Engineer: The target is an archaeal PIN domain-containing protein.

Target sequence: MYLLDASAIINLIKNKKLEAFENASTTDLALYECLNAVWKEAFLLKRLKEETALKLAGSIAKIFSSIEAYSITGFEGEALNLALKEGITVYDAVYLYIAIRNGFTLVTDDEKLKDIASKYIKAMRSAEVP

Starting minibinder: MREEDREEYREIVRRLRGASSGSSSVLSKARLRVIKVIIDNPDLPDEELYKKIKKTYDEAIREFG

The two are predicted to dock like this:
Amino acid sequence: MYLLDASAIINLIKNKKLEAFENASTTDLALYECLNAVWKEAFLLKRLKEETALKLAGSIAKIFSSIEAYSITGFEGEALNLALKEGITVYDAVYLYIAIRNGFTLVTDDEKLKDIASKYIKAMRSAEVP
Amino acid sequence: MREEDREEYREIVRRLRGASSGSSSVLSKARLRVIKVIIDNPDLPDEELYKKIKKTYDEAIREFG
């Protein structure tokens, strides 16, 4: 079972590596991060027209509805402890903690997060997913 | 869009989301096919897209179930 962060979700869609979603999960945080990434492309970077950004956001929301999204509710202290121990943000620790707790393979294109995660569980870039 | 179509879509999505590792390979295969429909049809209005998702889901369940 893969656990996908927002970078992985976006890049898997962009590169049409959709087979990764067959046995994938994500976090509730990932939806917000994906929407913010789309907003940056449209508003800050001017790489997308607003109409295209809204269509992409709609597709992302529909994909999210079809996969499990995990929460750290009830495990907030554990996630914070992991963030403090590894010197990462709480946002990154949400993904790492959920992957560790469930024995998932973390898929992320954040090199720092990938390297830290490899101490605990299998971690790979979106391009490495078969 | 008919409310019946929206409710069918919500139920399909709930079933796909609730699939767990090792308990429903049928639903995991159906999920992949539904995701492909979503990505391949970015310009379809939701009414038409939801009908296409239902058809794809039903076919996958018949094929793999």
């Amino acid at each position: 079972m893969y656990l996908l962060d927002a970078s992985a979700i976006i890049n898997l869609i962009k590169n049409k590596k959709l087979e990764a979603f067959e046995n994938a999960s994500t976090t509730d945080l990932a939806l917000y991060e994906c929407l913010n990434a789309v907003w940056k492309e449209a508003f800050l970077l001017k790489r997308l027209k607003e109409e295209t950004a809204l269509k992409l956001a709609g597709s992302i929301a529909k994909i999210f509805s079809s996969i499990e999204a995990y929460s750290i509710t009830g495990f907030e202290g554990e996630a914070l402890n992991l963030a403090l121990k590894e010197g990462i943000t709480v946002y990154d620790a949400v993904y790492l903690y959920i992957a560790i707790r469930n024995g998932f393979t973390l898929v992320t294109d954040d090199e720092k997060l990938k390297d830290i995660a490899s101490k605990y569980i299998k971690a790979m870039r979106s391009a490495e997913v078969p | 869009m008919r409310e019946e179509d929206r409710e069918e879509y919500r139920e399909i999505v709930r079933r796909l989301r609730g699939a767990s590792s090792g308990s429903s390979s049928v639903l995991s295969k159906a999920r992949l096919r539904v995701i492909k429909v979503i990505i391949d049809n970015p310009d379809l209005p939701d009414e038409e897209l939801y009908k296409k998702i239902k058809k794809t889901y039903d076919e996958a369940i018949r094929e793999f179930g």

Analyst: Every structure and change in binding described here is predicted, not measured.

Engineer: D40R/D43E in the binder: good idea or bad idea for binding?

Analyst: Bad idea; predicted binding drops, so the start remains the baseline. E43 keeps the salt bridge to target K55. D40 only grazes target K16, R40 finds no steady partner, and binder I39 loses its K16 contact. Arginine may be unwelcome near that lysine.

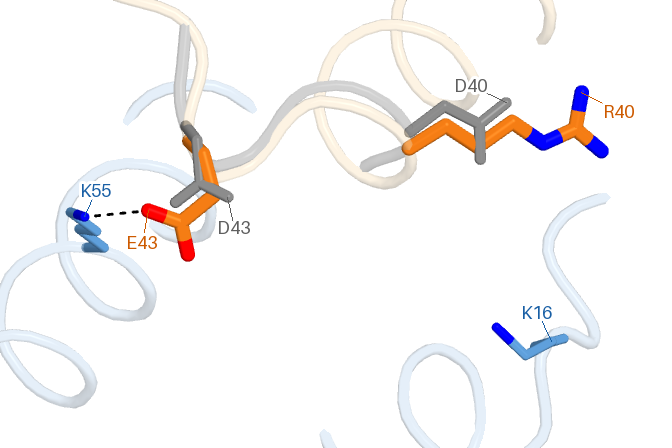
D40R/D43E near target K16 and K55, with old side chains gray, new ones orange and target residues blue. Dashes in these pictures mark polar contacts in a single prediction; the text follows the consensus of the predictions, so the two can differ.

Engineer: Is binding preserved, improved or reduced following S20N/K36Y?

Analyst: Improved, in the prediction, and this becomes the baseline. S20 has no steady contact, whereas N20 rests against target M1 and hydrogen-bonds to the A24 backbone. Y36 stays against target L18, trading a salt bridge with E19 for a hydrogen bond. Either mutation could be responsible.

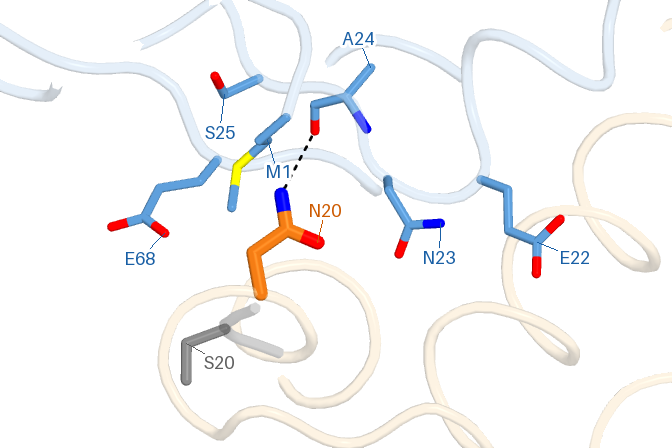
S20N near target M1 and A24.

Engineer: What is the expected outcome of Y36L/I39D?

Analyst: Likely much impaired, with no reliable bound arrangement. In the baseline, I39 sits among target I13, L18 and I63. Burying a charge there is probably costly, and leucine cannot make Y36's hydrogen bond to target E19.

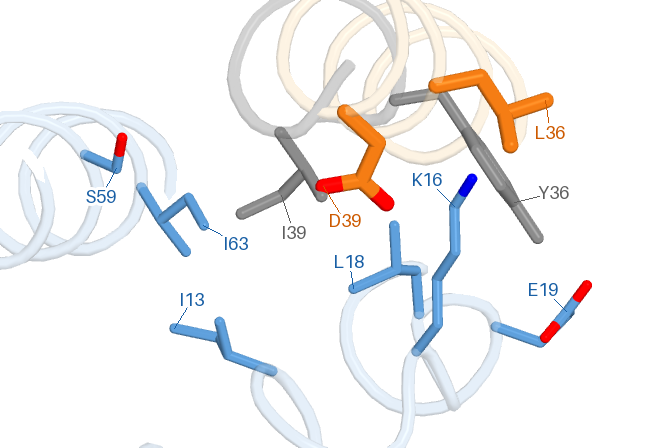
Y36L/I39D laid onto the baseline pose, near target I13, L18, E19 and I63.

Engineer: Would V13M bind weaker than the baseline, or stronger?

Analyst: Stronger, the prediction says, so it carries forward. On the binder's first helix, valine touches only target S65, while methionine also reaches S66. Binder R17 gains packing against S65 too. The longer, flexible side chain probably covers this surface better.

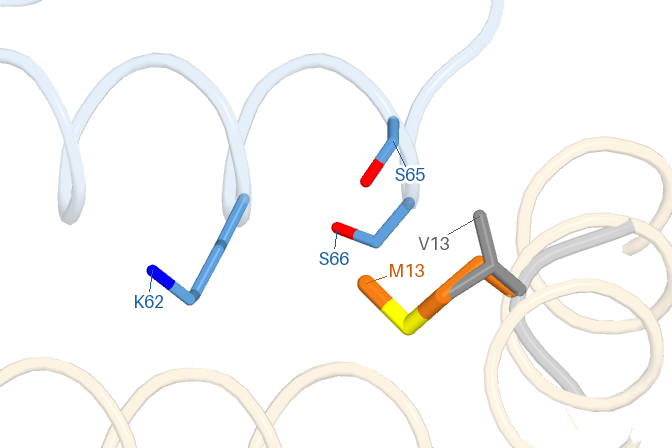
V13M near target S65 and S66.

Engineer: Tell me whether R17E/Y36S gains or loses affinity.

Analyst: It loses predicted affinity heavily, and its placement is uncertain. Baseline R17 hydrogen-bonds to the target's S65 backbone and lies along S65, S66 and I67; Y36 touches target K16, L18 and E19. Reversing one charge and removing the ring plausibly disturbs both patches.

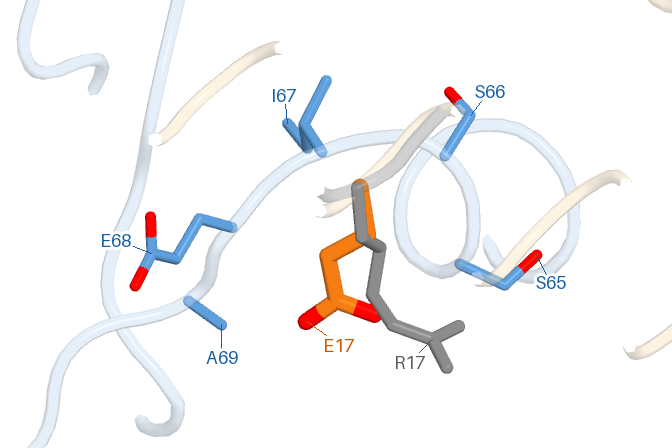
R17E laid onto the baseline pose, near target S65, S66 and I67.

Engineer: Is M13H/L16H a poorer binder than the baseline?

Analyst: Yes, it is predicted to be far poorer, with no convincing complex. Binder M13 and L16 together cover target S65 and S66. Polar, rigid histidine rings may fit there less well than nonpolar chains.

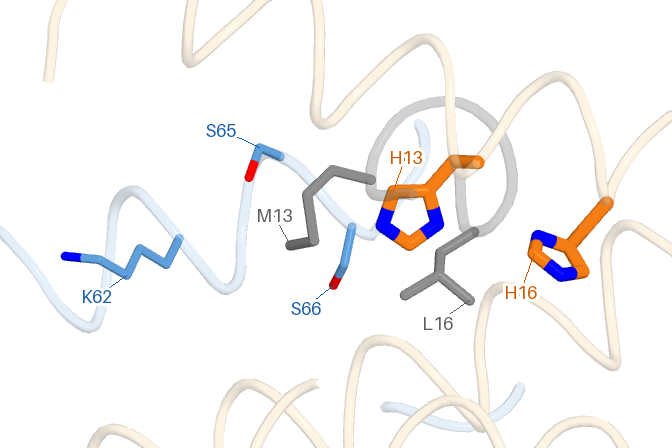
M13H/L16H laid onto the baseline pose, near target K62, S65 and S66.

Engineer: S28R/K29H: good idea or bad idea?

Analyst: Neither, really. Predicted binding holds steady, and the baseline stays. Like serine, R28 touches target E22 and hydrogen-bonds to N23. H29 turns a glancing E22 contact into a hydrogen bond, without evident benefit.

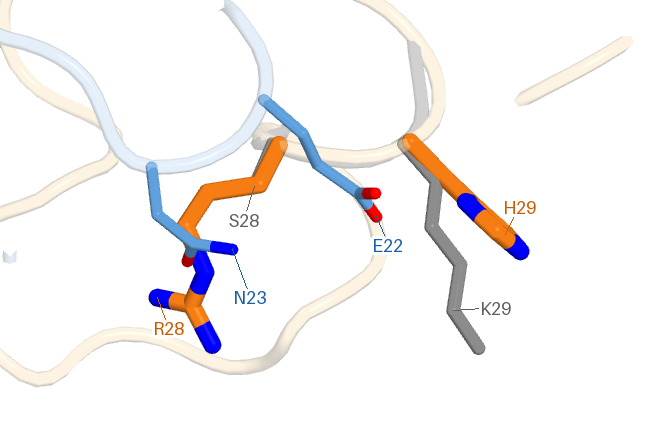
S28R/K29H near target E22 and N23.

Engineer: Does R17M/Y50W preserve, improve or reduce binding?

Analyst: It reduces predicted binding. M17 still lies against target S65 and I67 but loses arginine's hydrogen bond to the S65 backbone, which may explain the drop. However, W50 also gives up tyrosine's faint contact with target K62, so neither mutation is isolated.

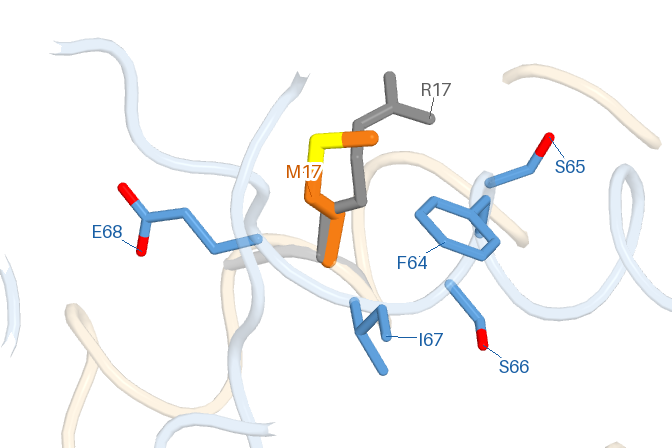
R17M near target S65, I67 and E68.

Engineer: Report the expected outcome of L32E/I35V.

Analyst: Likely severely impaired. Binder L32 lies against target L18, E19 and E22. Glutamate loses L18 and brings a negative charge beside two others, so repulsion is a plausible cause. V35 keeps isoleucine's target partners, L18, F21 and I63, though it may fill the space less well.

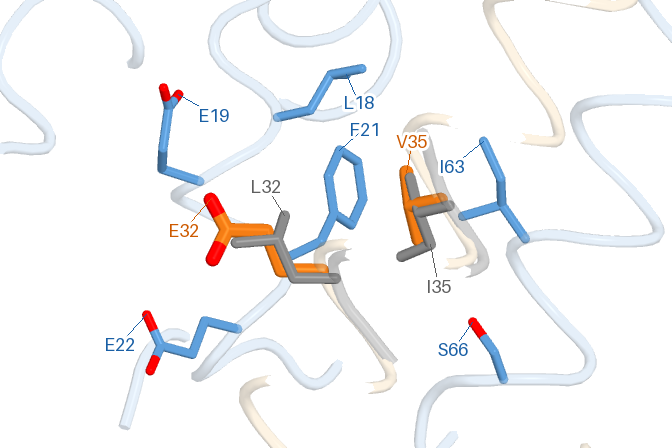
L32E/I35V near target L18, E19, F21, E22 and I63.

Engineer: Would Y9E/R17H bind weaker or stronger?

Analyst: Much weaker, by prediction. E9 gains a salt bridge to target K62, which tyrosine only brushes. H17 hydrogen-bonds to the target backbone at I67 instead of S65 and S66, while binder M13, N20 and S28 each lose a contact. The new bonds apparently cannot offset that disruption.

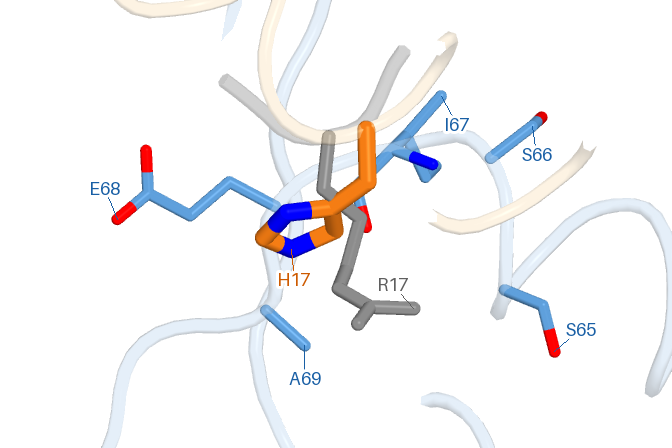
R17H near target S65, S66, I67 and E68.

Engineer: Does E4R/Y36F gain or lose affinity?

Analyst: It loses a great deal of predicted affinity, and no dependable pose emerges. Binder E4 has no steady target contact, so suspicion falls on losing Y36's hydroxyl, which can bond to target E19. An indirect effect of E4R remains possible.

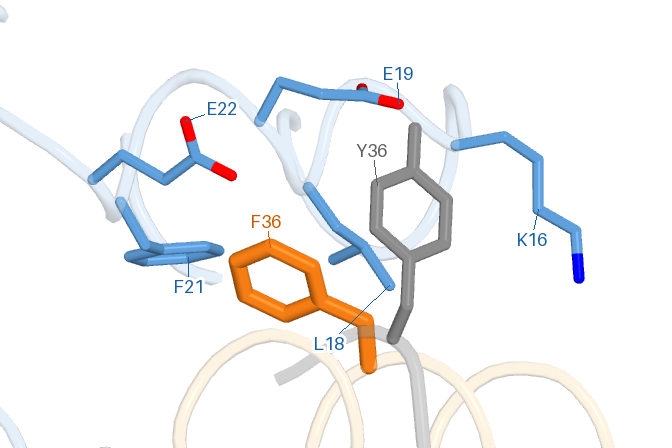
Y36F near target K16, L18 and E19.

Engineer: Is R31K/Y36F a poorer binder than the baseline?

Analyst: Yes, far poorer in the prediction, again without a trustworthy pose. Binder R31 bridges the target backbone at E22 and S66, which lysine's single amino group may not manage. Y36F is shared with the previous step, but neither tests it alone.

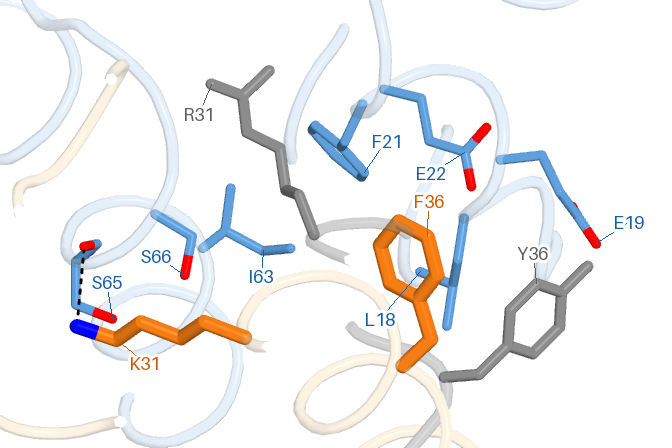
R31K/Y36F near target E19, E22 and S66.

Engineer: Is binding preserved, improved or reduced following S21R/L32P?

Analyst: Improved, as modelled, giving a new baseline. S21 scarcely reaches target E68, while R21 lies against it and forms a salt bridge. P32 keeps leucine's contacts with target L18, E19 and E22, although proline often strains helices. Binder R31 gains packing and a backbone hydrogen bond at target F21, while a few contacts lapse, including S28's bond to target N23. The salt bridge, a subtle repositioning or both may help.

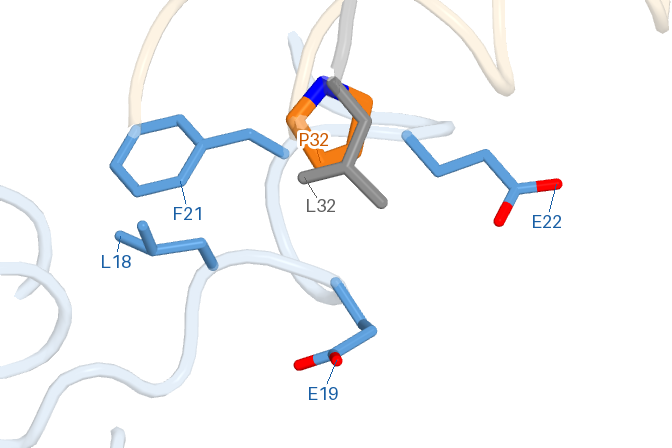
L32P near target L18, E19, F21 and E22.

Engineer: What outcome is expected for R17W/R31Q, preserved, improved or reduced?

Analyst: Binding is expected to be sharply reduced, with no clear docking arrangement. Both binder arginines hydrogen-bond to the target backbone, R17 at S65 and R31 at F21, E22 and S66. Bulky tryptophan and shorter glutamine probably cannot reproduce that network.

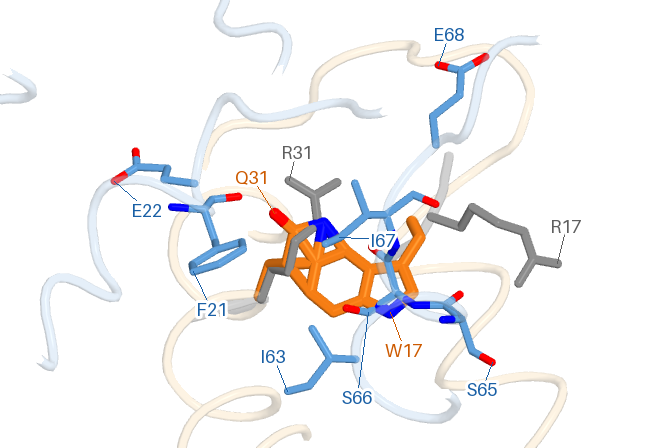
R17W/R31Q laid onto the baseline pose, near target F21, E22, S65 and S66.

Engineer: Report the expected outcome of I53A/A60V.

Analyst: Likely impaired. Neither position, on the binder's third helix, steadily touches the target before or after, so contacts don't explain this. The binder's own packing might suffer.

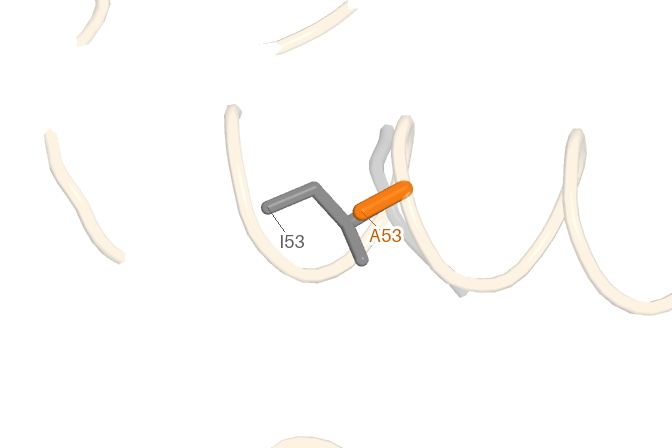
I53A, with no target residue close enough to draw.

Engineer: Would R17Y/P32I bind weaker or stronger?

Analyst: Far weaker, according to the prediction, and its position on the target is unresolved. Tyrosine may fail to replace R17's bond to the target's S65 backbone. Branched isoleucine could also sit differently from proline against target L18, E19 and E22.

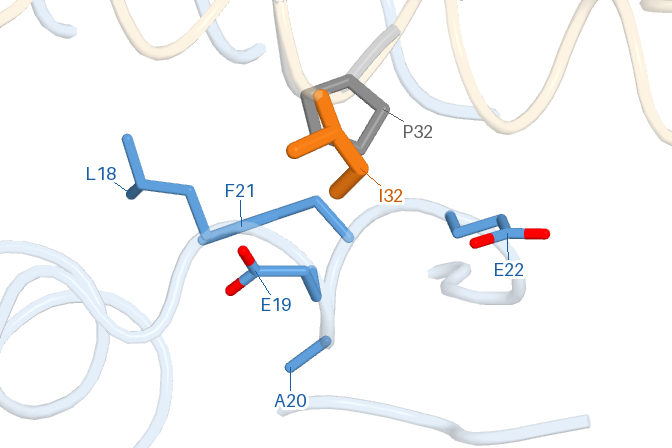
P32I laid onto the baseline pose, near target L18, E19 and E22.

Engineer: Tell me whether P32F/L49W gains or loses affinity.

Analyst: It loses much of its predicted affinity. F32 keeps target L18 and E19 but loses E22. W49 touches target K62 as leucine does, but binder D46 loses its salt bridge to that lysine. Either large ring may crowd its neighbors.

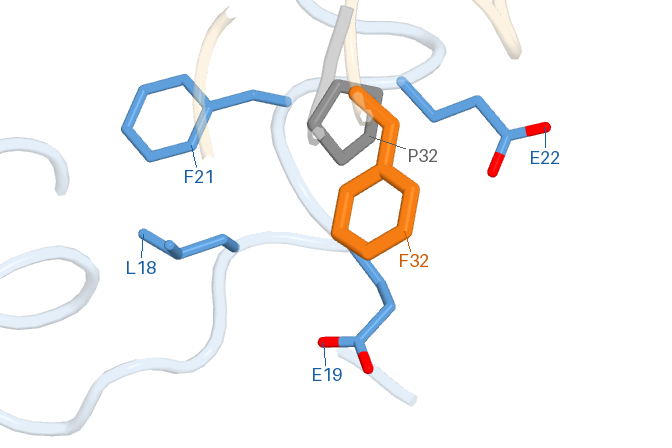
P32F near target L18, E19 and E22.

Engineer: Which design is best overall?

Analyst: The one carrying V13M/S20N/S21R/L32P/K36Y. It is predicted to bind far better than the start, with a confidently modelled interface.

Its sequence: MREEDREEYREIMRRLRGANRGSSSVLSKARPRVIYVIIDNPDLPDEELYKKIKKTYDEAIREFG

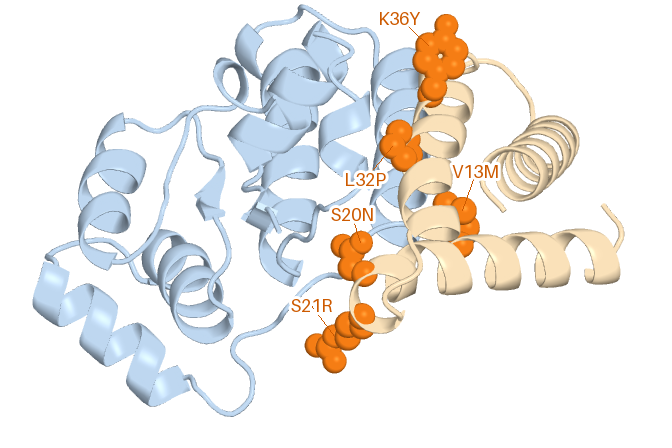
The final complex, with the target pale blue, the binder pale orange and side chains that differ from the start as orange spheres.

Engineer: What does this target want from a binder?

Analyst: The predictions favor a nonpolar center, with binder I35, I38 and I39 covering target I13, L18, F21 and I63, flanked by tyrosine at 36 and proline or leucine at 32. Binder M13 and L16 suit target S65 and S66, while R17, R31 and N20 supply hydrogen bonds to the target backbone. Around these, binder R21, D43 and D46 pair with the opposite charges of target E68, K55 and K62.

They disfavor acids at binder positions 32 and 39, histidines at 13 and 16, large rings at 32 and 49, and replacing R17, R31 or Y36. Those warnings all come from paired mutations, so individual blame is inferred; only V13M is tested alone.